Target, a DUF2262 domain-containing protein from Rhodopirellula maiorica: MENQLSRPADRNRYWIEKMMTLPPEFDDRGDYFFATWMSVRGEVDVTINKQAQCNYTPQLISTLKVGLDDWIASALAYFDSVKERYGLQYINDLADPHIIVSEDGFSIFWSSELGEPNGDADVAVDYNCDDMAPYGLTIGD

Starting design, a 63-residue minibinder: MIIRSIRKVPAAYAFPTDRWLIRVEDDAGEIRSLSFRDSNLDLIAGVPDDDSVLARARRYGVR

In silico complex, binder last:
Amino acid sequence: MENQLSRPADRNRYWIEKMMTLPPEFDDRGDYFFATWMSVRGEVDVTINKQAQCNYTPQLISTLKVGLDDWIASALAYFDSVKERYGLQYINDLADPHIIVSEDGFSIFWSSELGEPNGDADVAVDYNCDDMAPYGLTIGD
Amino acid sequence: MIIRSIRKVPAAYAFPTDRWLIRVEDDAGEIRSLSFRDSNLDLIAGVPDDDSVLARARRYGVR
């Protein structure tokens, strides 16, 4: 069996099995699983995209949940350490983080108003799931 | 700067419209990662036009 995840029915069966290992707060929203976790900084929305490859593991989710406050603090520290290189040195108060697990790894991100000329934008700290280390920022709109 | 890759990322909860994940190499040789909504780019034959991508990257300070 070379690629059991290539067909829609096979991908659905795969995610049914993965759902059974997720913490009970995760809700199946069709294209993704969703939960809200509580940190010392407030609520953190967590999304696990179903289109993602096998970057998700139960160990990843458990690691993020157990250390949630530390992961958020670490992501903010990383952002602060690199933000000048990205021209974002004026951003000092990111709040209300969101975690996304996707086919590229996982990210901790915030929506931020960057002001004119940029308008509203998203800032994400991107992680490689293999070493759980941040490797850069994604800036977007 | 040089576009190194463009990949479509389907809509999800945090990004309710399709987006394009773009990696560029800036003039200093650093890889910069950008994520733009489909509607924010000019598309030619369903693929973002390189000039549109570069122009928007410059809007976010990438050189």
């Amino acid at each position: 069996m070379e690629n059991q995840l290539s067909r829609p029915a096979d991908r659905n069966r795969y995610w049914i099995e993965k759902m059974m290992t997720l913490p009970p707060e995760f809700d199946d929203r069709g294209d993704y699983f969703f939960a809200t976790w509580m940190s010392v900084r407030g609520e953190v929305d967590v999304t696990i995209n179903k289109q993602a490859q096998c970057n998700y593991t139960p160990q990843l989710i458990s690691t993020l949940k157990v250390g949630l406050d530390d992961w958020i603090a670490s992501a903010l520290a990383y952002f602060d350490s690199v933000k000048e290189r990205y021209g974002l040195q004026y951003i000092n108060d990111l709040a209300d983080p969101h975690i996304i697990v996707s086919e590229d790894g996982f990210s901790i991100f915030w929506s931020s108003e960057l002001g004119e000329p940029n308008g509203d934008a998203d800032v994400a700290v991107d992680y490689n799931c293999d070493d759980m280390a941040p490797y850069g920022l994604t800036i977007g709109d | 700067m040089i576009i190194r890759s463009i990949r479509k990322v389907p809509a999800a909860y945090a990004f309710p419209t399709d987006r394009w994940l773009i990696r560029v190499e800036d003039d200093a040789g650093e890889i910069r990662s950008l994520s733009f909504r489909d509607s924010n780019l000019d598309l030619i034959a369903g693929v973002p036009d390189d000039d549109s991508v570069l122009a928007r990257a410059r809007r976010y300070g990438v050189r």

The binder's third strand pairs with the end of the target chain at Ile139 and Asp141. A binder loop rests on target Tyr32, Phe34, His98, Ile100 and Phe109, while binder arginines form salt bridges with acidic target residues.

All structures and binding outcomes here come from computation, not measurement. Each trial mutates the reference, the best binder so far, which is initially the starting design.

## Trial 1: Phe36 to Tyr

Binder Phe36, on the third strand, lies against target Asp141. In which direction does tyrosine push binding?

Result: Sharply downward, the model predicts. No reliable pose emerges, perhaps because the added hydroxyl does not suit a snug, nonpolar position.

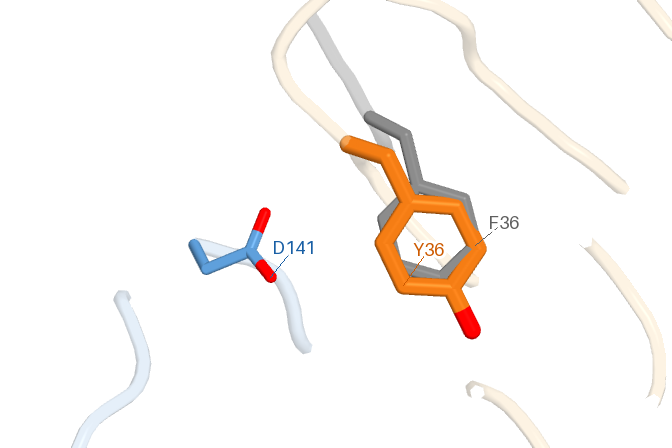
Phe36 to Tyr near target Asp141, with the old side chain gray, the new one orange and target residues blue. Only one of the repeated predictions is pictured each time, with dashes for its possible hydrogen bonds; the text goes by what most predictions agree on, which may be fewer bonds.

## Trial 2: Phe36 to Asn

The same ring beside target Asp141 becomes a small amide. What follows for target engagement?

Result: Much weaker predicted engagement. The binder cannot be placed confidently, which suggests that the position needs hydrophobic bulk.

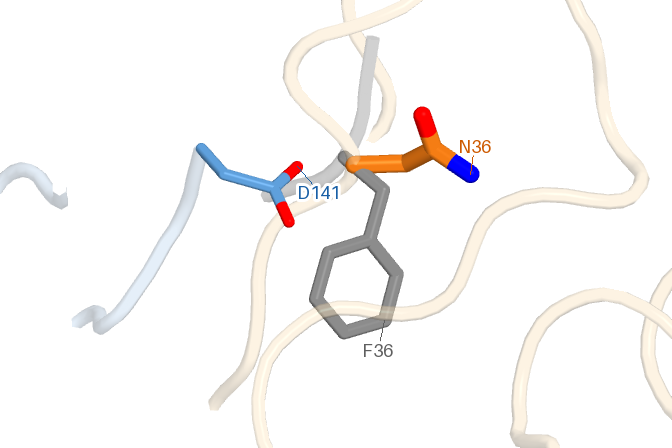
Phe36 to Asn, laid onto the reference pose near target Asp141.

## Trial 3: Arg37 to Trp

Binder Arg37, on the third strand, touches target Asp141 and hydrogen-bonds to its backbone. Is the tryptophan variant tighter or looser?

Result: Neither; predicted affinity roughly matches the reference, which stays. Tryptophan keeps both contacts and adds a hydrogen bond from its own backbone, so the charge seems dispensable.

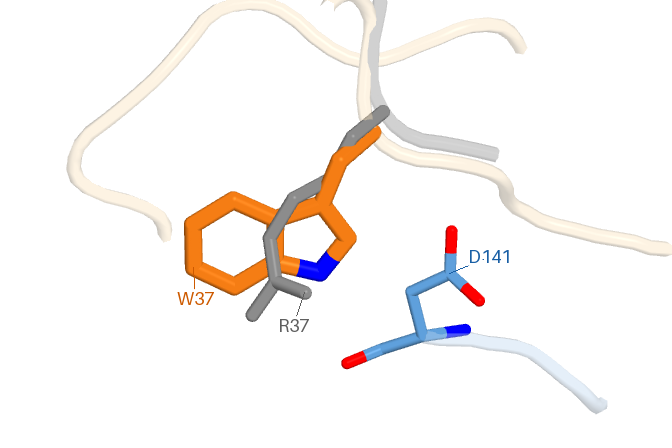
Arg37 to Trp beside target Asp141.

## Trial 4: Pro10 to Ala, Asn40 to Lys

In the binder's loops, Pro10 grazes target Gln51 and Asn40 hydrogen-bonds to target Asp141. Does binding go up, go down or stay flat?

Result: Far down in the prediction, with no dependable pose. Lost loop rigidity or a lost hydrogen bond could be responsible.

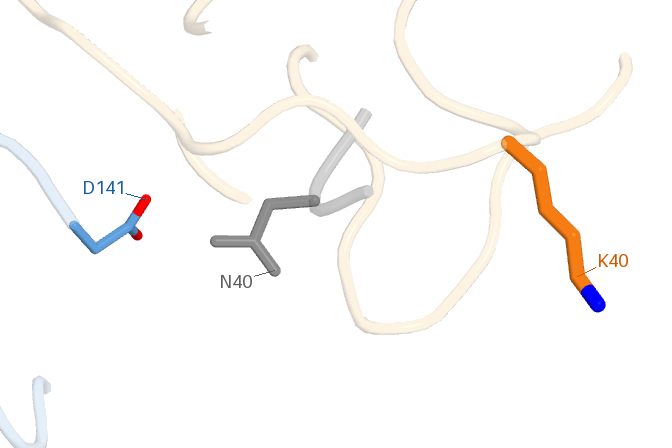
Asn40 to Lys, laid onto the reference pose near target Asp141.

## Trial 5: Ala12 to Lys

Binder loop residue Ala12 brushes target Asn49. Which way does lysine move binding?

Result: Downward, as modelled. The pose becomes uncertain, possibly because a charge is costly beside the target's hydrophobic patch.

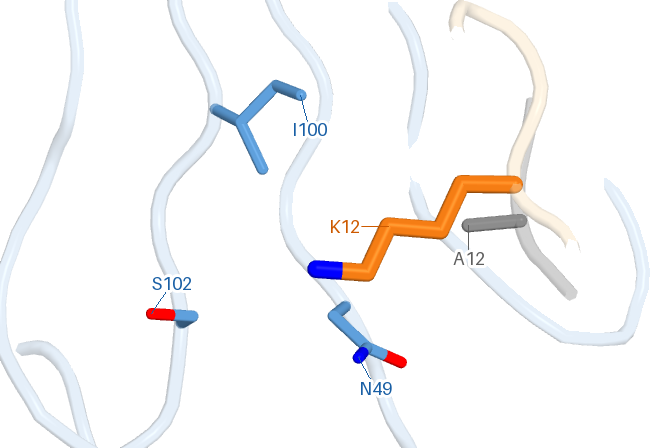
Ala12 to Lys with target Asn49, Ile100 and Ser102.

## Trial 6: Phe36 to Arg

A positive side chain replaces the binder ring against target Asp141. What consequence do you expect for engagement?

Result: Much weaker computed engagement, without a trustworthy pose. Tyrosine, asparagine and arginine all add polarity, so this position probably needs a nonpolar side chain despite the nearby acid.

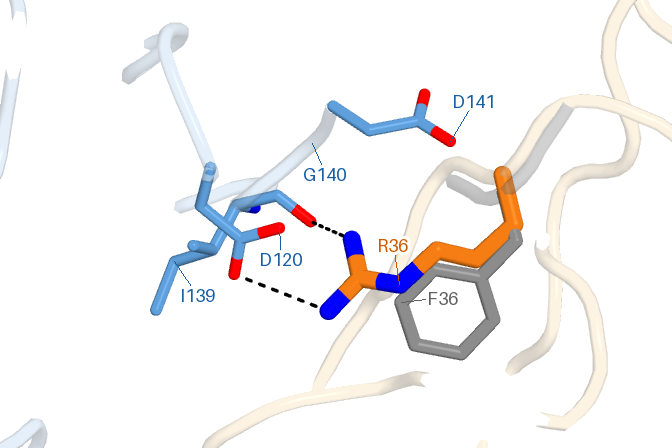
Arg replacing Phe36 near target Asp120, Ile139, Gly140 and Asp141.

## Trial 7: Ala14 to Pro

Binder loop residue Ala14 sits on target His98 and Phe109. Does proline make a tighter or a looser binder?

Result: Tighter, by prediction, and this becomes the reference. Both contacts persist, and the backbone of binder Tyr13 gains a hydrogen bond to target Thr47. Proline restricts backbone rotation and may hold the loop in its bound shape.

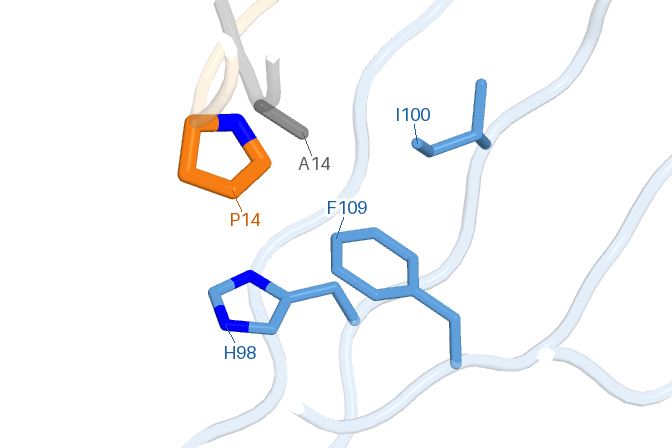
Ala14 to Pro with target His98, Ile100 and Phe109.

## Trial 8: Arg7 to Leu

Binder Arg7, on the first strand, forms salt bridges with target Glu103 and Asp104. Up, down or flat for binding?

Result: Down, as computed. Leucine makes no lasting target contact, and losing the charge pairing probably explains the decline.

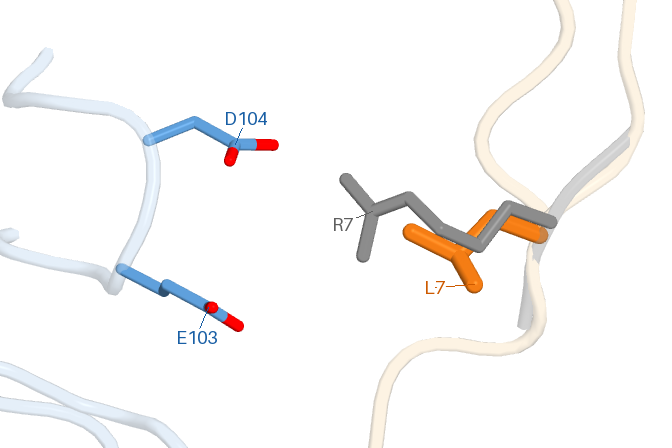
Arg7 to Leu with target Glu103 and Asp104.

## Trial 9: Ser33 to Tyr

Binder Ser33, on the third strand, hydrogen-bonds to target Thr138 and pairs backbones with target Ile139. Where does tyrosine push binding?

Result: Nowhere much; predicted binding stays put, as does the reference. Tyrosine keeps the pairing and leans on target Tyr135 and Thr138, perhaps offsetting the lost hydrogen bond.

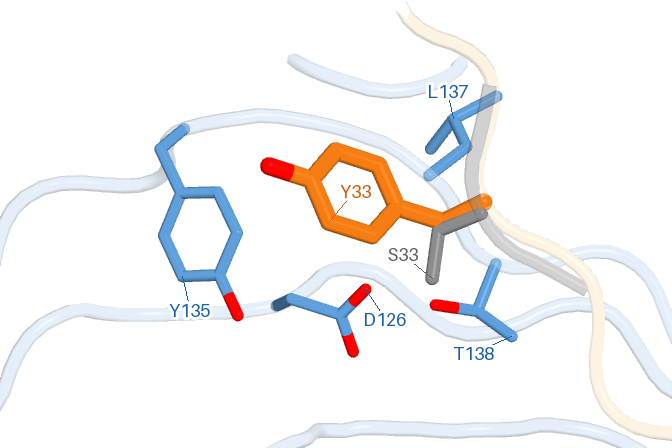
Ser33 to Tyr with target Asp126, Tyr135, Leu137 and Thr138.

## Trial 10: Arg7 to Lys, Phe36 to Tyr

Binder Arg7 pairs with target Glu103 and Asp104, and binder Phe36 now touches target Gly140. How does engagement respond?

Result: Much weaker expected engagement, with no convincing pose. Tyr36 was very damaging alone and probably suffices to explain this, leaving lysine's effect unknown.

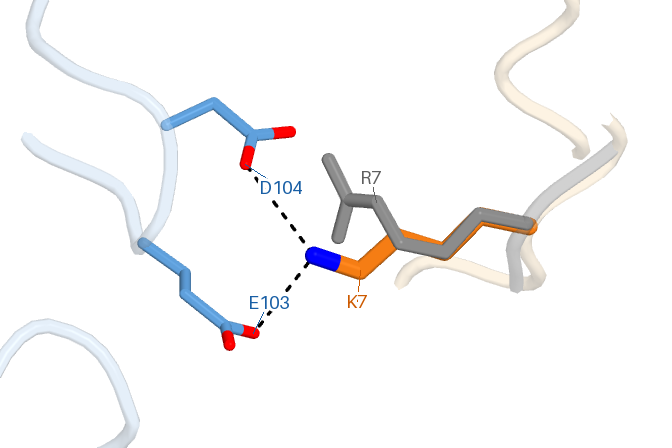
Arg7 to Lys with target Glu103 and Asp104.

## Trial 11: Ala12 to Met, Ser35 to Asn

Binder Ala12 now rests on target Tyr32, while binder Ser35 pairs backbones with target Ile139 and Asp141. Is this variant tighter or looser?

Result: Tighter in the model, and both mutations enter the reference. Met12 reaches target Tyr32, Thr47 and Asn49, and Asn35 preserves the strand pairing. A longer, uncharged side chain may suit position 12, but neither mutation is tested alone.

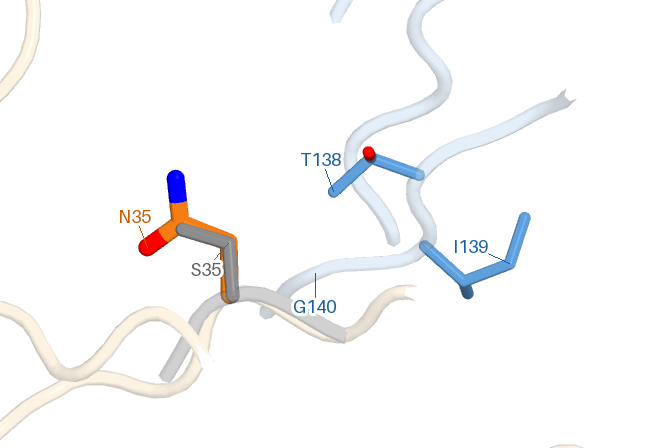
Ser35 to Asn with target Thr138, Ile139 and Gly140.

## Trial 12: Asn40 to Tyr, Arg59 to Thr

Binder Asn40 hydrogen-bonds to target Asp141, and Arg59, on the binder's helix, skims target Pro117 through Gly119. Is binding up, down or flat?

Result: Steeply down, by prediction. Tyr40 touches target Asp141 without the hydrogen bond, and Thr59 has no stable contact. The lost bond is a plausible cause, though either mutation could contribute.

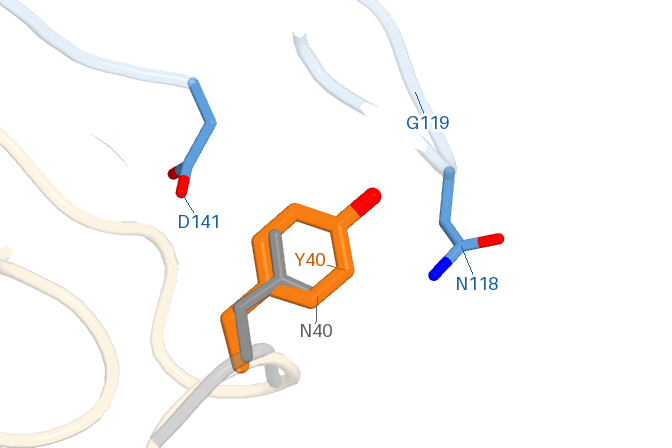
Asn40 to Tyr with target Asn118, Gly119 and Asp141.

## Trial 13: Arg19 to His

Binder Arg19, on the second strand, forms salt bridges with target Asp122 and Asp141. In which direction does histidine shift binding?

Result: Neither way; modelled binding is about level, so the reference keeps Arg19. Histidine only grazes target Asp141. The bridges may be worth little, or a regained hydrogen bond from binder Tyr13 to target Thr47 may compensate.

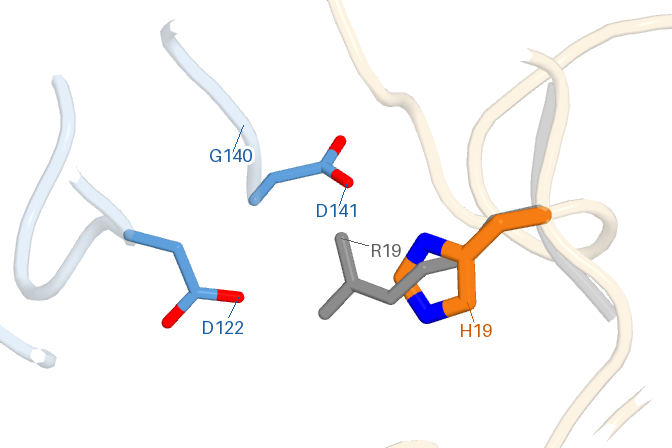
Arg19 to His with target Asp122, Gly140 and Asp141.

## Trial 14: Ser33 to Pro, Arg59 to Gln

Binder Ser33 hydrogen-bonds to target Thr138 and Ile139, while binder Arg59 lightly meets target Pro117 through Gly119. What happens to engagement?

Result: Weaker predicted engagement. Pro33 keeps the backbone bond to target Ile139 but loses the bond to Thr138, and Gln59 finds no steady partner. Proline may strain the strand, although the two effects cannot be separated.

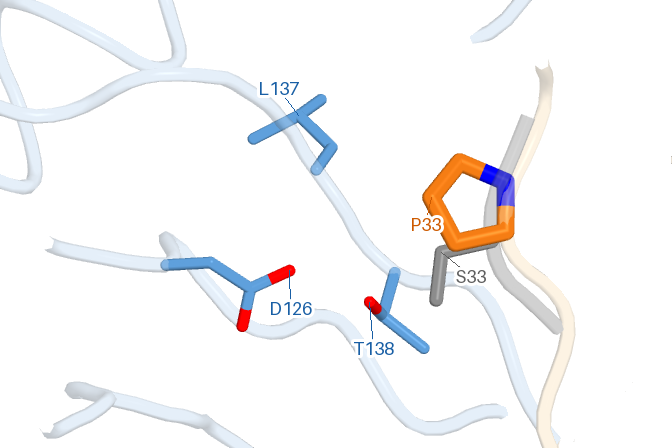
Ser33 to Pro with target Asp126, Leu137 and Thr138.

## Trial 15: Phe15 to Leu

Binder loop residue Phe15 lies against target Phe109. Does leucine tighten or loosen binding?

Result: The variant is computed to be looser. Leucine still touches that ring, but may cover it less well than an aromatic partner. Elsewhere, binder Arg37 and Tyr60 lose hydrogen bonds while other contacts appear, so the cause is uncertain.

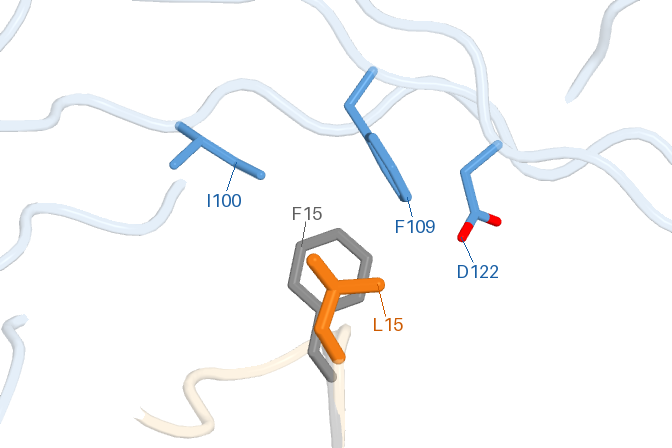
Phe15 to Leu with target Ile100, Phe109 and Asp122.

## Trial 16: Tyr13 to Pro

Binder loop residue Tyr13 contacts target Tyr32 and Phe34 and hydrogen-bonds to target Asp45. Up, down or flat with proline?

Result: Far up in the prediction, making this the reference. Pro13 gives up target Asp45, keeps both aromatic contacts and hydrogen-bonds through its backbone to target Thr47 and His98. Binder Pro14 also reaches target Ile100. Consecutive prolines probably preorganize the loop, presenting a carbonyl to the target.

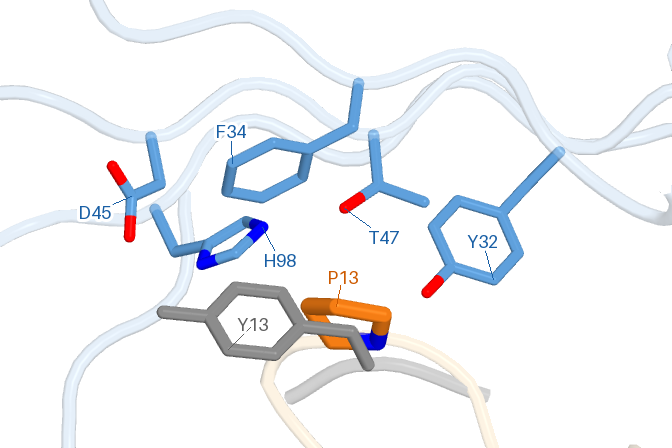
Tyr13 to Pro with target Tyr32, Phe34, Asp45, Thr47 and His98.

## Trial 17: Arg7 to Tyr, Pro14 to Ser

Binder Arg7 bridges to target Glu103 and Asp104, and binder Pro14 covers target His98, Ile100 and Phe109. Which way does binding move?

Result: Strongly downward, as modelled. Tyr7 loses the salt bridges. Ser14 hydrogen-bonds to target Asp45 and His98 but leaves Ile100 and Phe109, and binder Pro13 loses its backbone bonds. Both mutations may contribute.

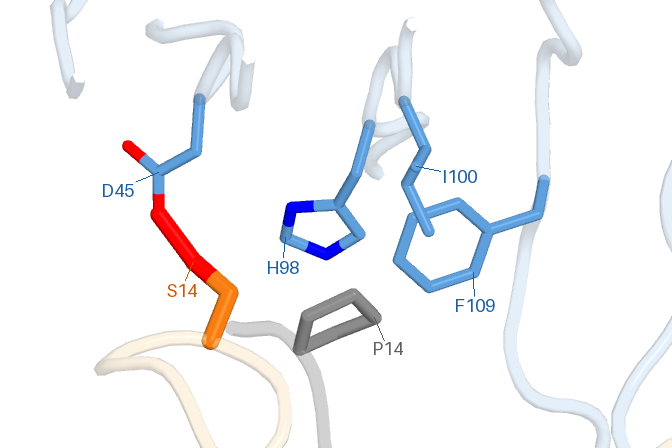
Pro14 to Ser with target Asp45, His98, Ile100 and Phe109.

## Trial 18: Leu34 to Ile

Binder Leu34, on the third strand, makes only glancing contact with target Thr138 and Ile139. What does its isomer do to engagement?

Result: Much weaker predicted engagement. Isoleucine touches the same residues just as lightly, and binder Arg56 stops packing against target Asp141. These contacts do not explain so large a drop.

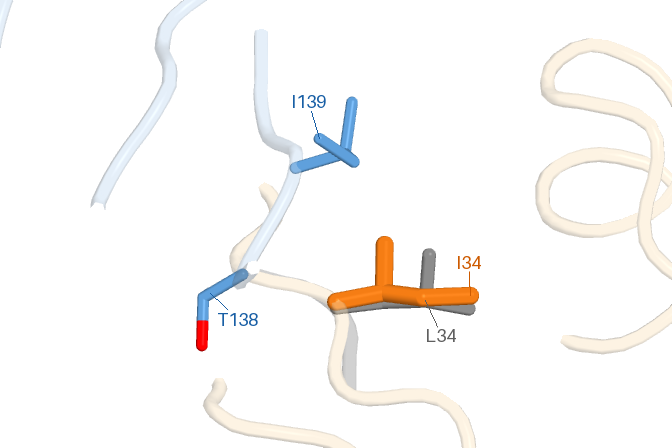
Leu34 to Ile with target Thr138 and Ile139.

## What the target wants

The best design comes from trial 16 and is predicted to bind far better than the start. It carries Ala12 to Met, Tyr13 to Pro, Ala14 to Pro and Ser35 to Asn.

Final sequence: MIIRSIRKVPAMPPFPTDRWLIRVEDDAGEIRSLNFRDSNLDLIAGVPDDDSVLARARRYGVR

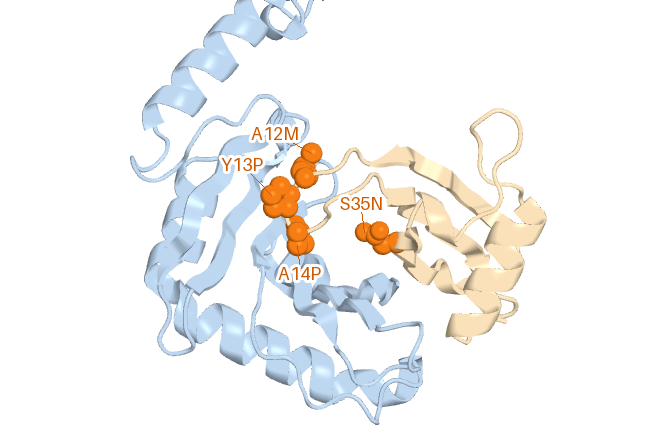
The final complex, with the target pale blue, the binder pale orange and side chains that differ from the start as orange spheres.

The predictions favor a rigid, hydrophobic binder loop over the target's aromatic patch, with prolines at 13 and 14 and phenylalanine at 15. Methionine at 12 is favored together with Asn35, whereas lysine at 12 is disfavored.

They also favor preserving the backbone pairing from binder positions 33 and 35 to target Ile139 and Asp141, with leucine at 34, phenylalanine at 36 and probably a hydrogen-bonding asparagine at 40. Binder Arg7 supplies the positive charge that suits target Glu103 and Asp104.

Binder positions 19, 33 and 37 each tolerate the single replacement tried. The predictions advise against polar groups at 36, removing the charge at 7, and assuming that a conservative swap at 15 or 34 is harmless.